# Nanobody designs against an ABM domain-containing protein

Target, an ABM domain-containing protein: MTINVVATIPLDPARAAEAGPALAELAAASAEDEGCLRYDVYPSASVPGTYVTIEEWRAQEDLDAHMSQPHVAKAFEVAGPLLAGEVVIHVLGAL

Starting nanobody, numbered sequentially along its chain: DVQLVESGGGLVQPGGSLRLSCAASGFTDEIPIMGWFRQAPGKEREFIGAIIVKDGIPFYAVSEKGRFTISRDNSKNTLYLQMNSLRPEDTAVYYCAALVYSKEQITLKLYWGQGTLVTVSS

Predicted complex (target, then binder):
Amino acid sequence: MTINVVATIPLDPARAAEAGPALAELAAASAEDEGCLRYDVYPSASVPGTYVTIEEWRAQEDLDAHMSQPHVAKAFEVAGPLLAGEVVIHVLGAL
Amino acid sequence: DVQLVESGGGLVQPGGSLRLSCAASGFTDEIPIMGWFRQAPGKEREFIGAIIVKDGIPFYAVSEKGRFTISRDNSKNTLYLQMNSLRPEDTAVYYCAALVYSKEQITLKLYWGQGTLVTVSS
């Protein structure tokens, strides 16, 4: 079974738009990661400053390995200083 | 207690060199990425570069022109920044940062050191 993931990336609302291009690049590069079936990033229309990912991975170890990829480090370059809280990763279960 | 402790800052003349250290201790979760940032007076914090801990491969800000080198000593869990050909505009507080991945809490958390001051002046 594949793994569905939603992550929230809470950024400083005053500056969150600065991270948009970097997060778009993150999504494009992450979609090419081993075992990545989907990786999209959206700004939340409801929570100012928060970006949300929608992801699908072949297995948990693929998600774990993703955290060490260069494009994650690139997103950290821009988004890291803007973080207003922790990035929360929801690995979704079935109903 | 988790800690990132920078050291090696100080006063240096233009054209000089300085090596900064960041000792990481107390971390039980994985640290996939460690990096260096700096903040000059009145400016926003600026990325210098980072290292992917698993591979030991550094990468640098696009604006970086090759005067700075990032390395890591795995045996001492210590990150380094070698700065050469220093200029007055390099004057800033230099910060170590660690991106920590907790599988148990399913979080990514960014930790900052307290910073070390580098002053480049005649």
């Amino acid at each position: 079974m594949t793994i569905n993931v939603v992550a929230t990336i809470p950024l400083d609302p005053a500056r969150a738009a600065e991270a948009g291009p970097a997060l778009a690049e993150l999504a494009a590069a992450s979609a090419e990661d081993e075992g990545c079936l989907r990786y999209d990033v959206y700004p939340s229309a409801s929570v100012p400053g928060t970006y949300v990912t929608i992801e699908e991975w072949r297995a948990q170890e693929d998600l774990d390995a993703h955290m060490s990829q260069p494009h994650v480090a690139k997103a950290f370059e821009v988004a890291g200083p803007l973080l207003a809280g922790e990035v929360v990763i929801h690995v979704l279960g079935a109903l | 207690d988790v800690q990132l402790v920078e050291s090696g800052g100080g006063l240096v003349q233009p054209g000089g060199s300085l090596r900064l250290s960041c000792a990481a201790s107390g971390f039980t979760d994985e640290i996939p990425i460690m990096g260096w940032f700096r903040q000059a007076p009145g400016k926003e914090r600026e990325f210098i570069g980072a290292i992917i801990v698993k591979d030991g491969i550094p990468f640098y800000a696009v604006s970086e022109k090759g005067r700075f080198t990032i390395s890591r000593d795995n045996s001492k869990n210590t990150l380094y920044l070698q700065m050469n050909s220093l200029r007055p505009e390099d004057t800033a507080v230099y910060y170590c940062a660690a991106l920590v991945y907790s599988k148990e809490q399913i979080t990514l958390k960014l930790y900052w050191g307290q910073g070390t001051l580098v002053t480049v002046s005649s």

All structures and binding outcomes here were computed, so they are plausible estimates rather than measurements.

## CDR3 and CDR2 at the target's strand and helices

The first design changed two CDR3 residues of the starting nanobody, Ile106→Tyr and Leu108→Trp. Ile106 had rested on target Ile89, while Leu108 had touched target Met67 and Val87, sharing a backbone hydrogen bond with the latter. Modelled with the target, the variant was seemingly a far weaker binder and was dropped. No reliable binding arrangement emerged, perhaps because the two rings together were too bulky.

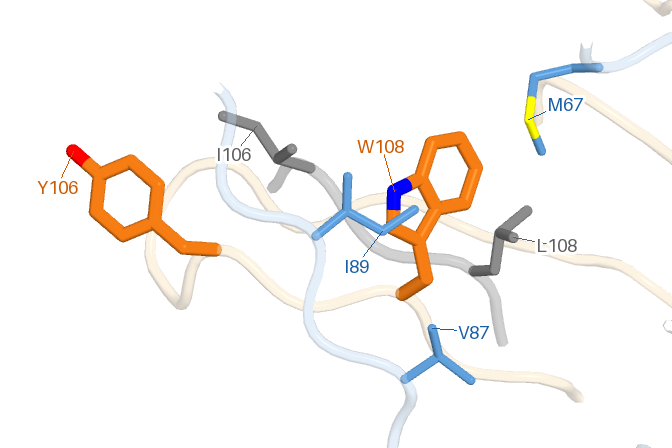
Leu108→Trp and Ile106→Tyr beside target Met67, Val87 and Ile89, with old side chains gray, new ones orange and target residues blue. Here and below, any dashes link polar atoms that lie close in one sampled model; some don't hold up in repeat predictions, and the text doesn't count them.

The next design combined Ile52→Met in CDR2 with Ala97→Thr in CDR3. Ile52 had touched target Ser68 and Pro70, and Ala97 had grazed target Phe76. After these changes, the binder was predicted to hold on more loosely than the working design, still the starting sequence. Met52 traded target Ser68 for Ala73, and binder Phe59 lost target Lys74, while Thr97 remained marginal. Packing along the helix may have been disturbed.

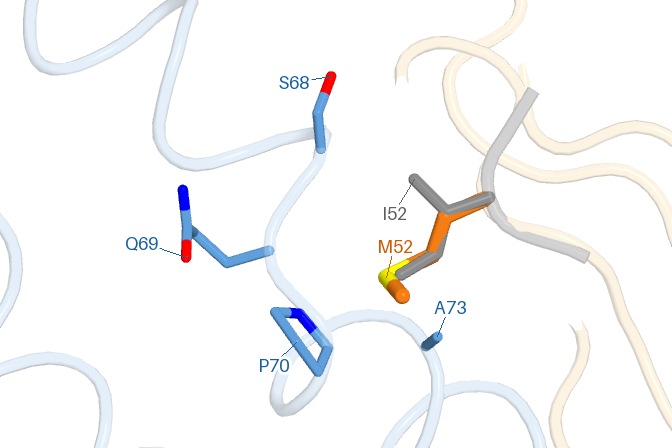
Ile52→Met beside target Ser68, Gln69, Pro70 and Ala73.

In CDR3, Thr107→His and Lys109→Glu replaced a threonine that skimmed target Val87 and a lysine that formed a salt bridge with target Glu86. Assessed against the target, the variant showed a predicted loss in affinity. His107 gained a hydrogen bond to target Glu86, but Glu109 put a negative charge beside that same carboxylate. Exchanging attraction for repulsion probably outweighed the new bond.

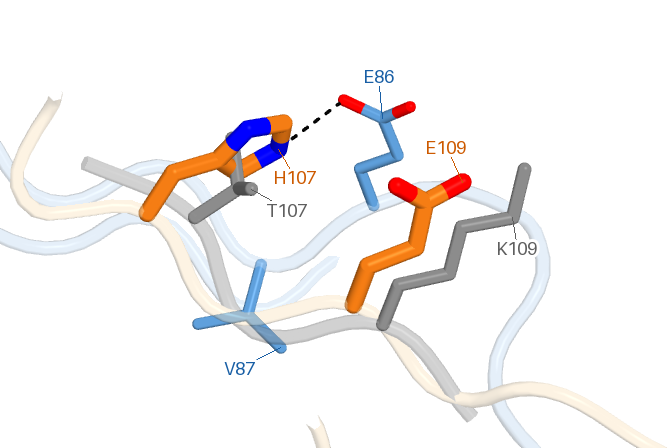
Lys109→Glu and Thr107→His near target Glu86 and Val87.

Thr107→Val, on its own, removed the hydroxyl from the residue skimming target Val87. The modelled variant was seemingly no different as a binder, and threonine stayed. Val107 only brushed target Glu86 and Val87, suggesting that neither of these similarly shaped side chains contributed much.

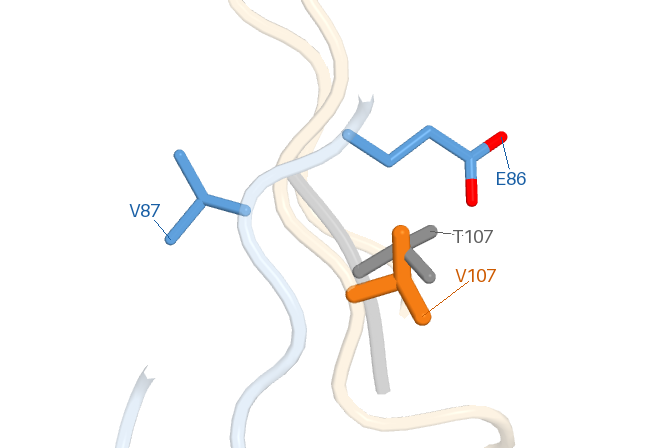
Thr107→Val near target Glu86 and Val87.

Ile52→Asn, Lys109→Tyr and Leu110→Ile came together. Ile52 had met target Ser68 and Pro70, Lys109 had paired with target Glu86, and CDR3's Leu110 had nestled against target Phe76, Gly80 and Leu83. Afterwards, the binder was expected to hold on far more loosely than the working design. It could not be placed with confidence. Losing a charge while altering two hydrophobic contacts may have been responsible.

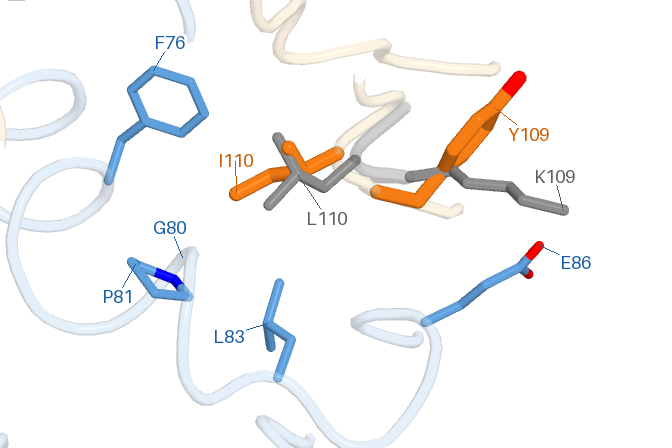
Leu110→Ile and Lys109→Tyr with target Phe76, Gly80, Leu83 and Glu86.

## CDR loops around target Met67, Phe76 and Ile89

Tyr101→Leu and Ile106→Phe both fell in CDR3. Tyr101 had lain against target Asp64 and Met67, hydrogen bonding to the aspartate, and Ile106 had touched target Ile89. The variant showed essentially no change in computed affinity and was not kept. Phe106 gained a backbone hydrogen bond with target Ile89 and reached Val91, whereas Leu101 and binder Lys103 no longer touched target Asp64. A gain at the strand may have cancelled a loss at the helix.

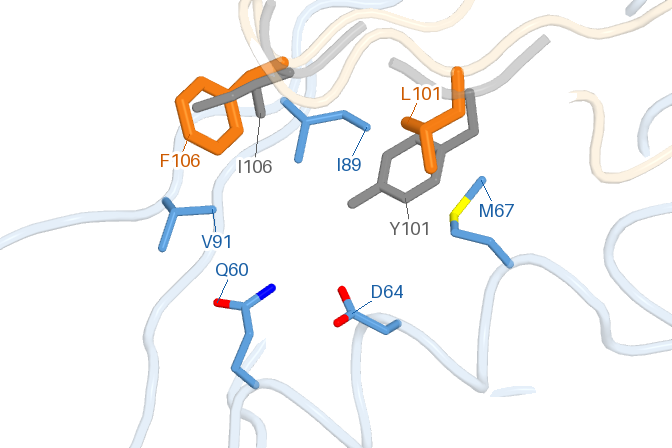
Ile106→Phe and Tyr101→Leu with target Asp64, Met67, Ile89 and Val91.

Pro32→Ile in CDR1 accompanied Leu99→Phe and Ile106→Leu in CDR3. Pro32 had contacted target Met67 and Ser68, Leu99 target Phe76, and Ile106 target Ile89. Modelled in the complex, the variant was seemingly a stronger binder and became the working design. Ile32 kept only target Met67, and Phe99 stayed on target Phe76. Leu106 added a backbone hydrogen bond with target Ile89 and contact with Val91, while binder Lys54 picked up target Ser68. Better pairing with the strand was a plausible reason, though no change was isolated here.

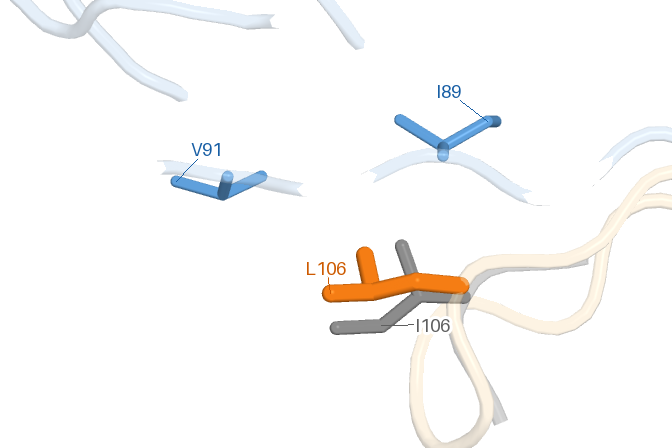
Ile106→Leu beside target Ile89 and Val91.

Ala50→Glu in CDR2 was paired with Leu108→Tyr. Ala50 had grazed target Phe76, and Leu108 had sat among target Met67, Val87 and Ile89. With both changes, the binder was predicted to grip more loosely than the working design. Glu50 lay near the like charge of target Glu77. Tyr108 kept leucine's contacts and hydrogen bonded to the backbone of target Met67, but binder Tyr101 lost its bond to target Asp64. Repulsion, crowding or both could have been the cause.

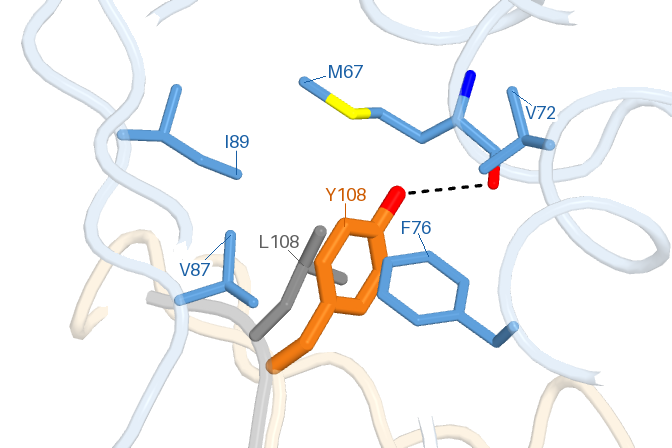
Leu108→Tyr among target Met67, Val72, Phe76, Val87 and Ile89.

Leu106→Ile restored the starting residue where leucine had touched target Ile89 and Val91. This variant showed a large predicted loss in affinity. Ile106 still touched both but lacked the backbone hydrogen bond to target Ile89, and binder Lys103 lost a salt bridge with target Asp64. Isoleucine branches right beside the backbone, which may have hindered pairing at this spot. The result suggested that Leu106 had mattered in the earlier gain.

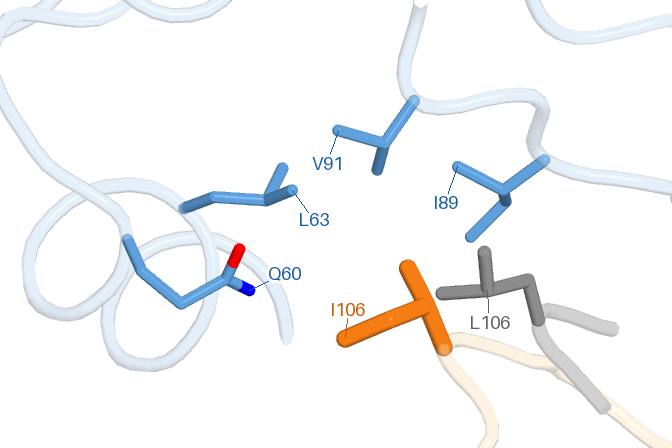
Leu106→Ile with target Gln60, Leu63, Ile89 and Val91.

Ile33→Trp in CDR1 came with Phe99→Ala and Thr107→Lys. Ile33 had rested on target Ala73 and Phe76, Phe99 on that same Phe76, and Thr107 on target Glu86. In the model, the variant was seemingly a much weaker binder. Trp33 kept its partners and Lys107 formed a salt bridge with target Glu86, but Ala99 made no lasting contact. Binder Leu108 also lost target Met67 and Ile89, and binder Tyr101 lost its hydrogen bond. The new bridge apparently could not offset disrupted hydrophobic packing.

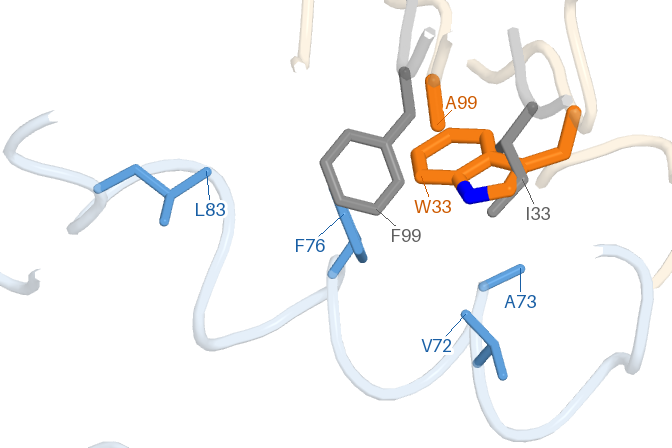
Ile33→Trp and Phe99→Ala near target Val72, Ala73, Phe76 and Leu83.

Another design joined Phe59→Tyr in CDR2 with Leu108→Gln and Leu110→His. Phe59 had touched target Ala73, and the leucines had together covered target Met67, Phe76, Gly80, Leu83, Val87 and Ile89. After these changes, the predicted hold was far looser than the working design's. There was no trustworthy complex to inspect, but polar side chains would probably have suited this greasy surface poorly.

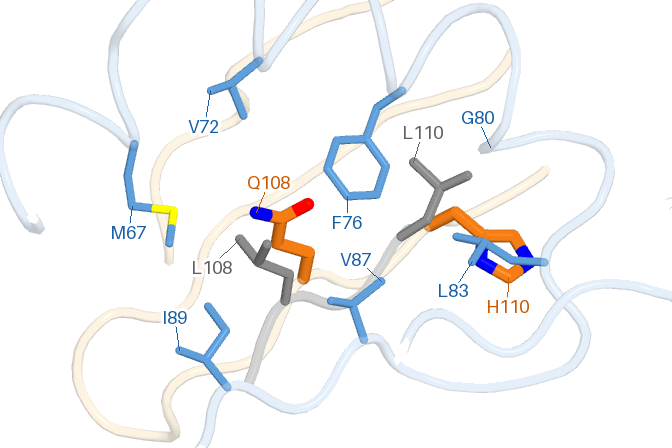
Leu108→Gln and Leu110→His with target Met67, Phe76, Leu83, Val87 and Ile89.

Leu106→Met put an unbranched side chain where leucine had met target Ile89 and Val91. The variant showed a computed gain in affinity and became the working design. Met106 retained the packing and backbone hydrogen bond with target Ile89. Its flexibility may have eased the fit, but no new contact explained the gain.

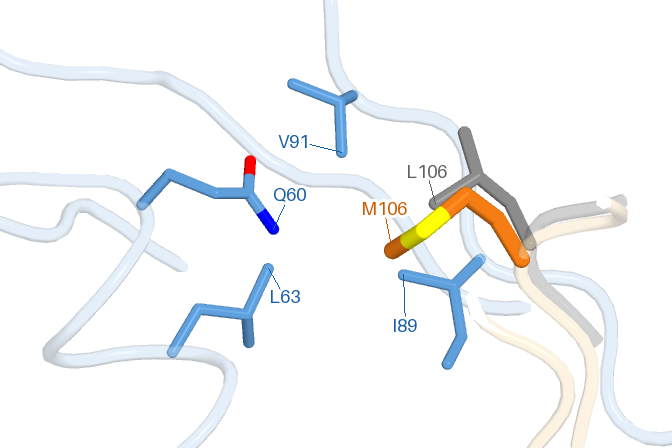
Leu106→Met with target Gln60, Leu63, Ile89 and Val91.

## CDR3 near target Asp64 and Glu86

Phe99→Leu and Lys103→Arg changed a ring lying on target Phe76 and a lysine salt-bridged to target Asp64. Modelled with the target, the variant was seemingly a stronger binder, and both changes were carried forward. Leu99 still touched target Phe76, while Arg103 kept the bridge and also reached target Gln60. Arginine's broader charged group may have helped, although the two effects were not separated.

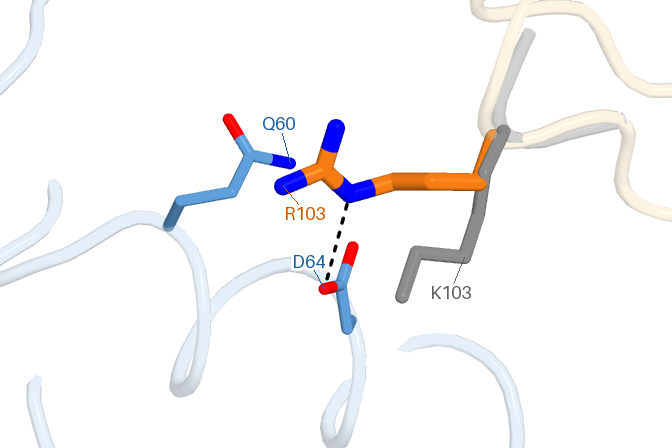
Lys103→Arg beside target Gln60 and Asp64.

Met34→Glu altered a CDR1 residue with no lasting target contact, and Lys109→Arg altered the partner of target Glu86. Afterwards, the binder was expected to hold on about as tightly as the working design, so neither change was kept. Glu34 stayed out of contact and Arg109 preserved the salt bridge, suggesting that either positive side chain could serve.

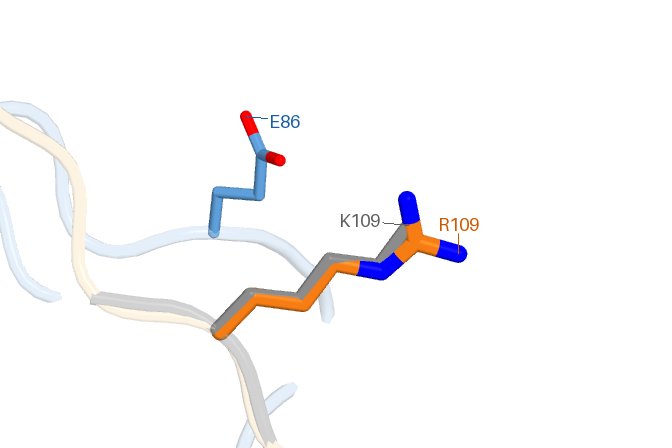
Lys109→Arg beside target Glu86.

Thr107→Val was tried again, now that the threonine leaned on target Val88. The variant showed no appreciable change in predicted affinity, and threonine again stayed. Val107 touched target Glu86 as well as Val88, but a nonpolar contact with an acidic residue presumably added little.

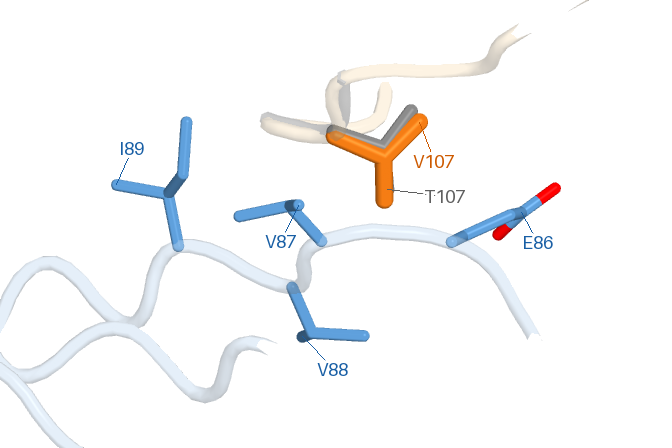
Thr107→Val along target Glu86, Val87, Val88 and Ile89.

Tyr101→Trp enlarged the ring that had touched target Met67 and hydrogen bonded to target Asp64. The modelled variant was seemingly a far weaker binder. Trp101 contacted target Met67 and Ile89 but lost Asp64, and binder Ile33 and Phe37 both came off target Phe76. Leucine had also lost the hydrogen bond, with no net cost alongside Phe106, so tryptophan's bulk probably added to the damage by shifting the interface.

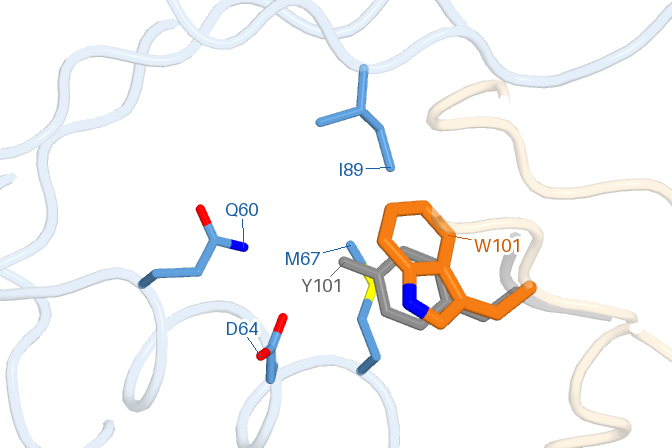
Tyr101→Trp among target Gln60, Asp64, Met67 and Ile89.

## CDR3 between target Met67 and Val87

Ala97→Met and Leu108→Phe enlarged an alanine that grazed target Phe76 and the leucine lodged among target Met67, Val87 and Ile89. With them, the binder was predicted to hold on far more loosely than the working design. No dependable placement was found. Overcrowding was a reasonable guess, though either change could have caused it.

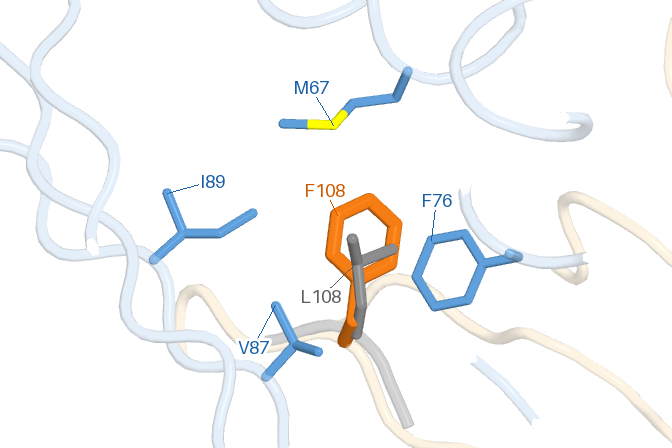
Leu108→Phe with target Met67, Phe76, Val87 and Ile89.

Glu30→Asp in CDR1 came with Arg103→Ser and Leu108→Ile. Glu30 had brushed target Ser68, Arg103 had engaged target Gln60 and Asp64, and Leu108 had touched target Met67, Val87 and Ile89. The variant showed a predicted loss in affinity. Ile108 retained leucine's contacts and Asp30 made no steady ones, while Ser103 scarcely reached target Asp64. The missing salt bridge seemed the likeliest cause.

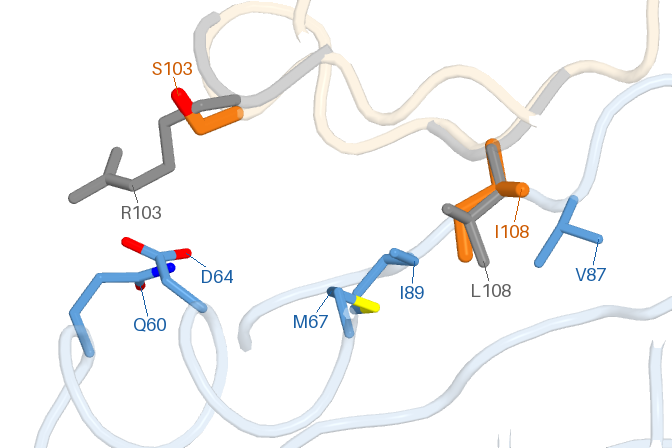
Leu108→Ile and Arg103→Ser with target Gln60, Asp64, Met67, Val87 and Ile89.

## The whole interface

The best design carried Pro32→Ile, Lys103→Arg and Ile106→Met, with position 99 back at leucine. It was predicted to bind far better than the starting nanobody, through a confidently modelled interface.

Final sequence: DVQLVESGGGLVQPGGSLRLSCAASGFTDEIIIMGWFRQAPGKEREFIGAIIVKDGIPFYAVSEKGRFTISRDNSKNTLYLQMNSLRPEDTAVYYCAALVYSREQMTLKLYWGQGTLVTVSS

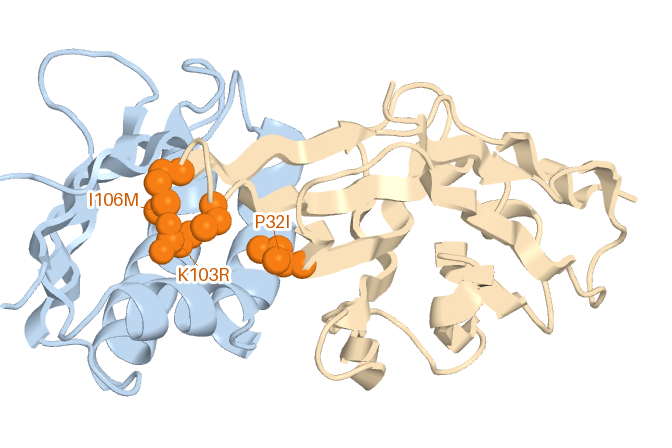
The final complex, with the target pale blue, the binder pale orange and side chains that differ from the start as orange spheres.

The predictions favored a CDR3 that paired with the target's strand, through backbone hydrogen bonds from binder positions 106 and 108 to target Ile89 and Val87. Single changes at 106 put methionine ahead of leucine, and leucine well ahead of isoleucine. Leucines at 108 and 110 covered the hydrophobic surface around target Met67, Phe76 and Val87. Every design replacing either fared worse, though always with other changes present. Binder Ile33, framework Phe37 and a sizeable hydrophobic residue at 99 surrounded target Phe76, with binder Ile32, Ile52 and Phe59 on the neighboring helical surface.

At the acidic sites, the predictions favored binder Tyr101 and Arg103 facing target Asp64, and lysine or arginine at 109 facing target Glu86. Binder position 107 accepted threonine or valine. The predictions argued against tryptophan at 101 and, less directly, against acids near target Glu77 or Glu86, alanine at 99, aromatic rings at 108, and polar side chains at 108 and 110.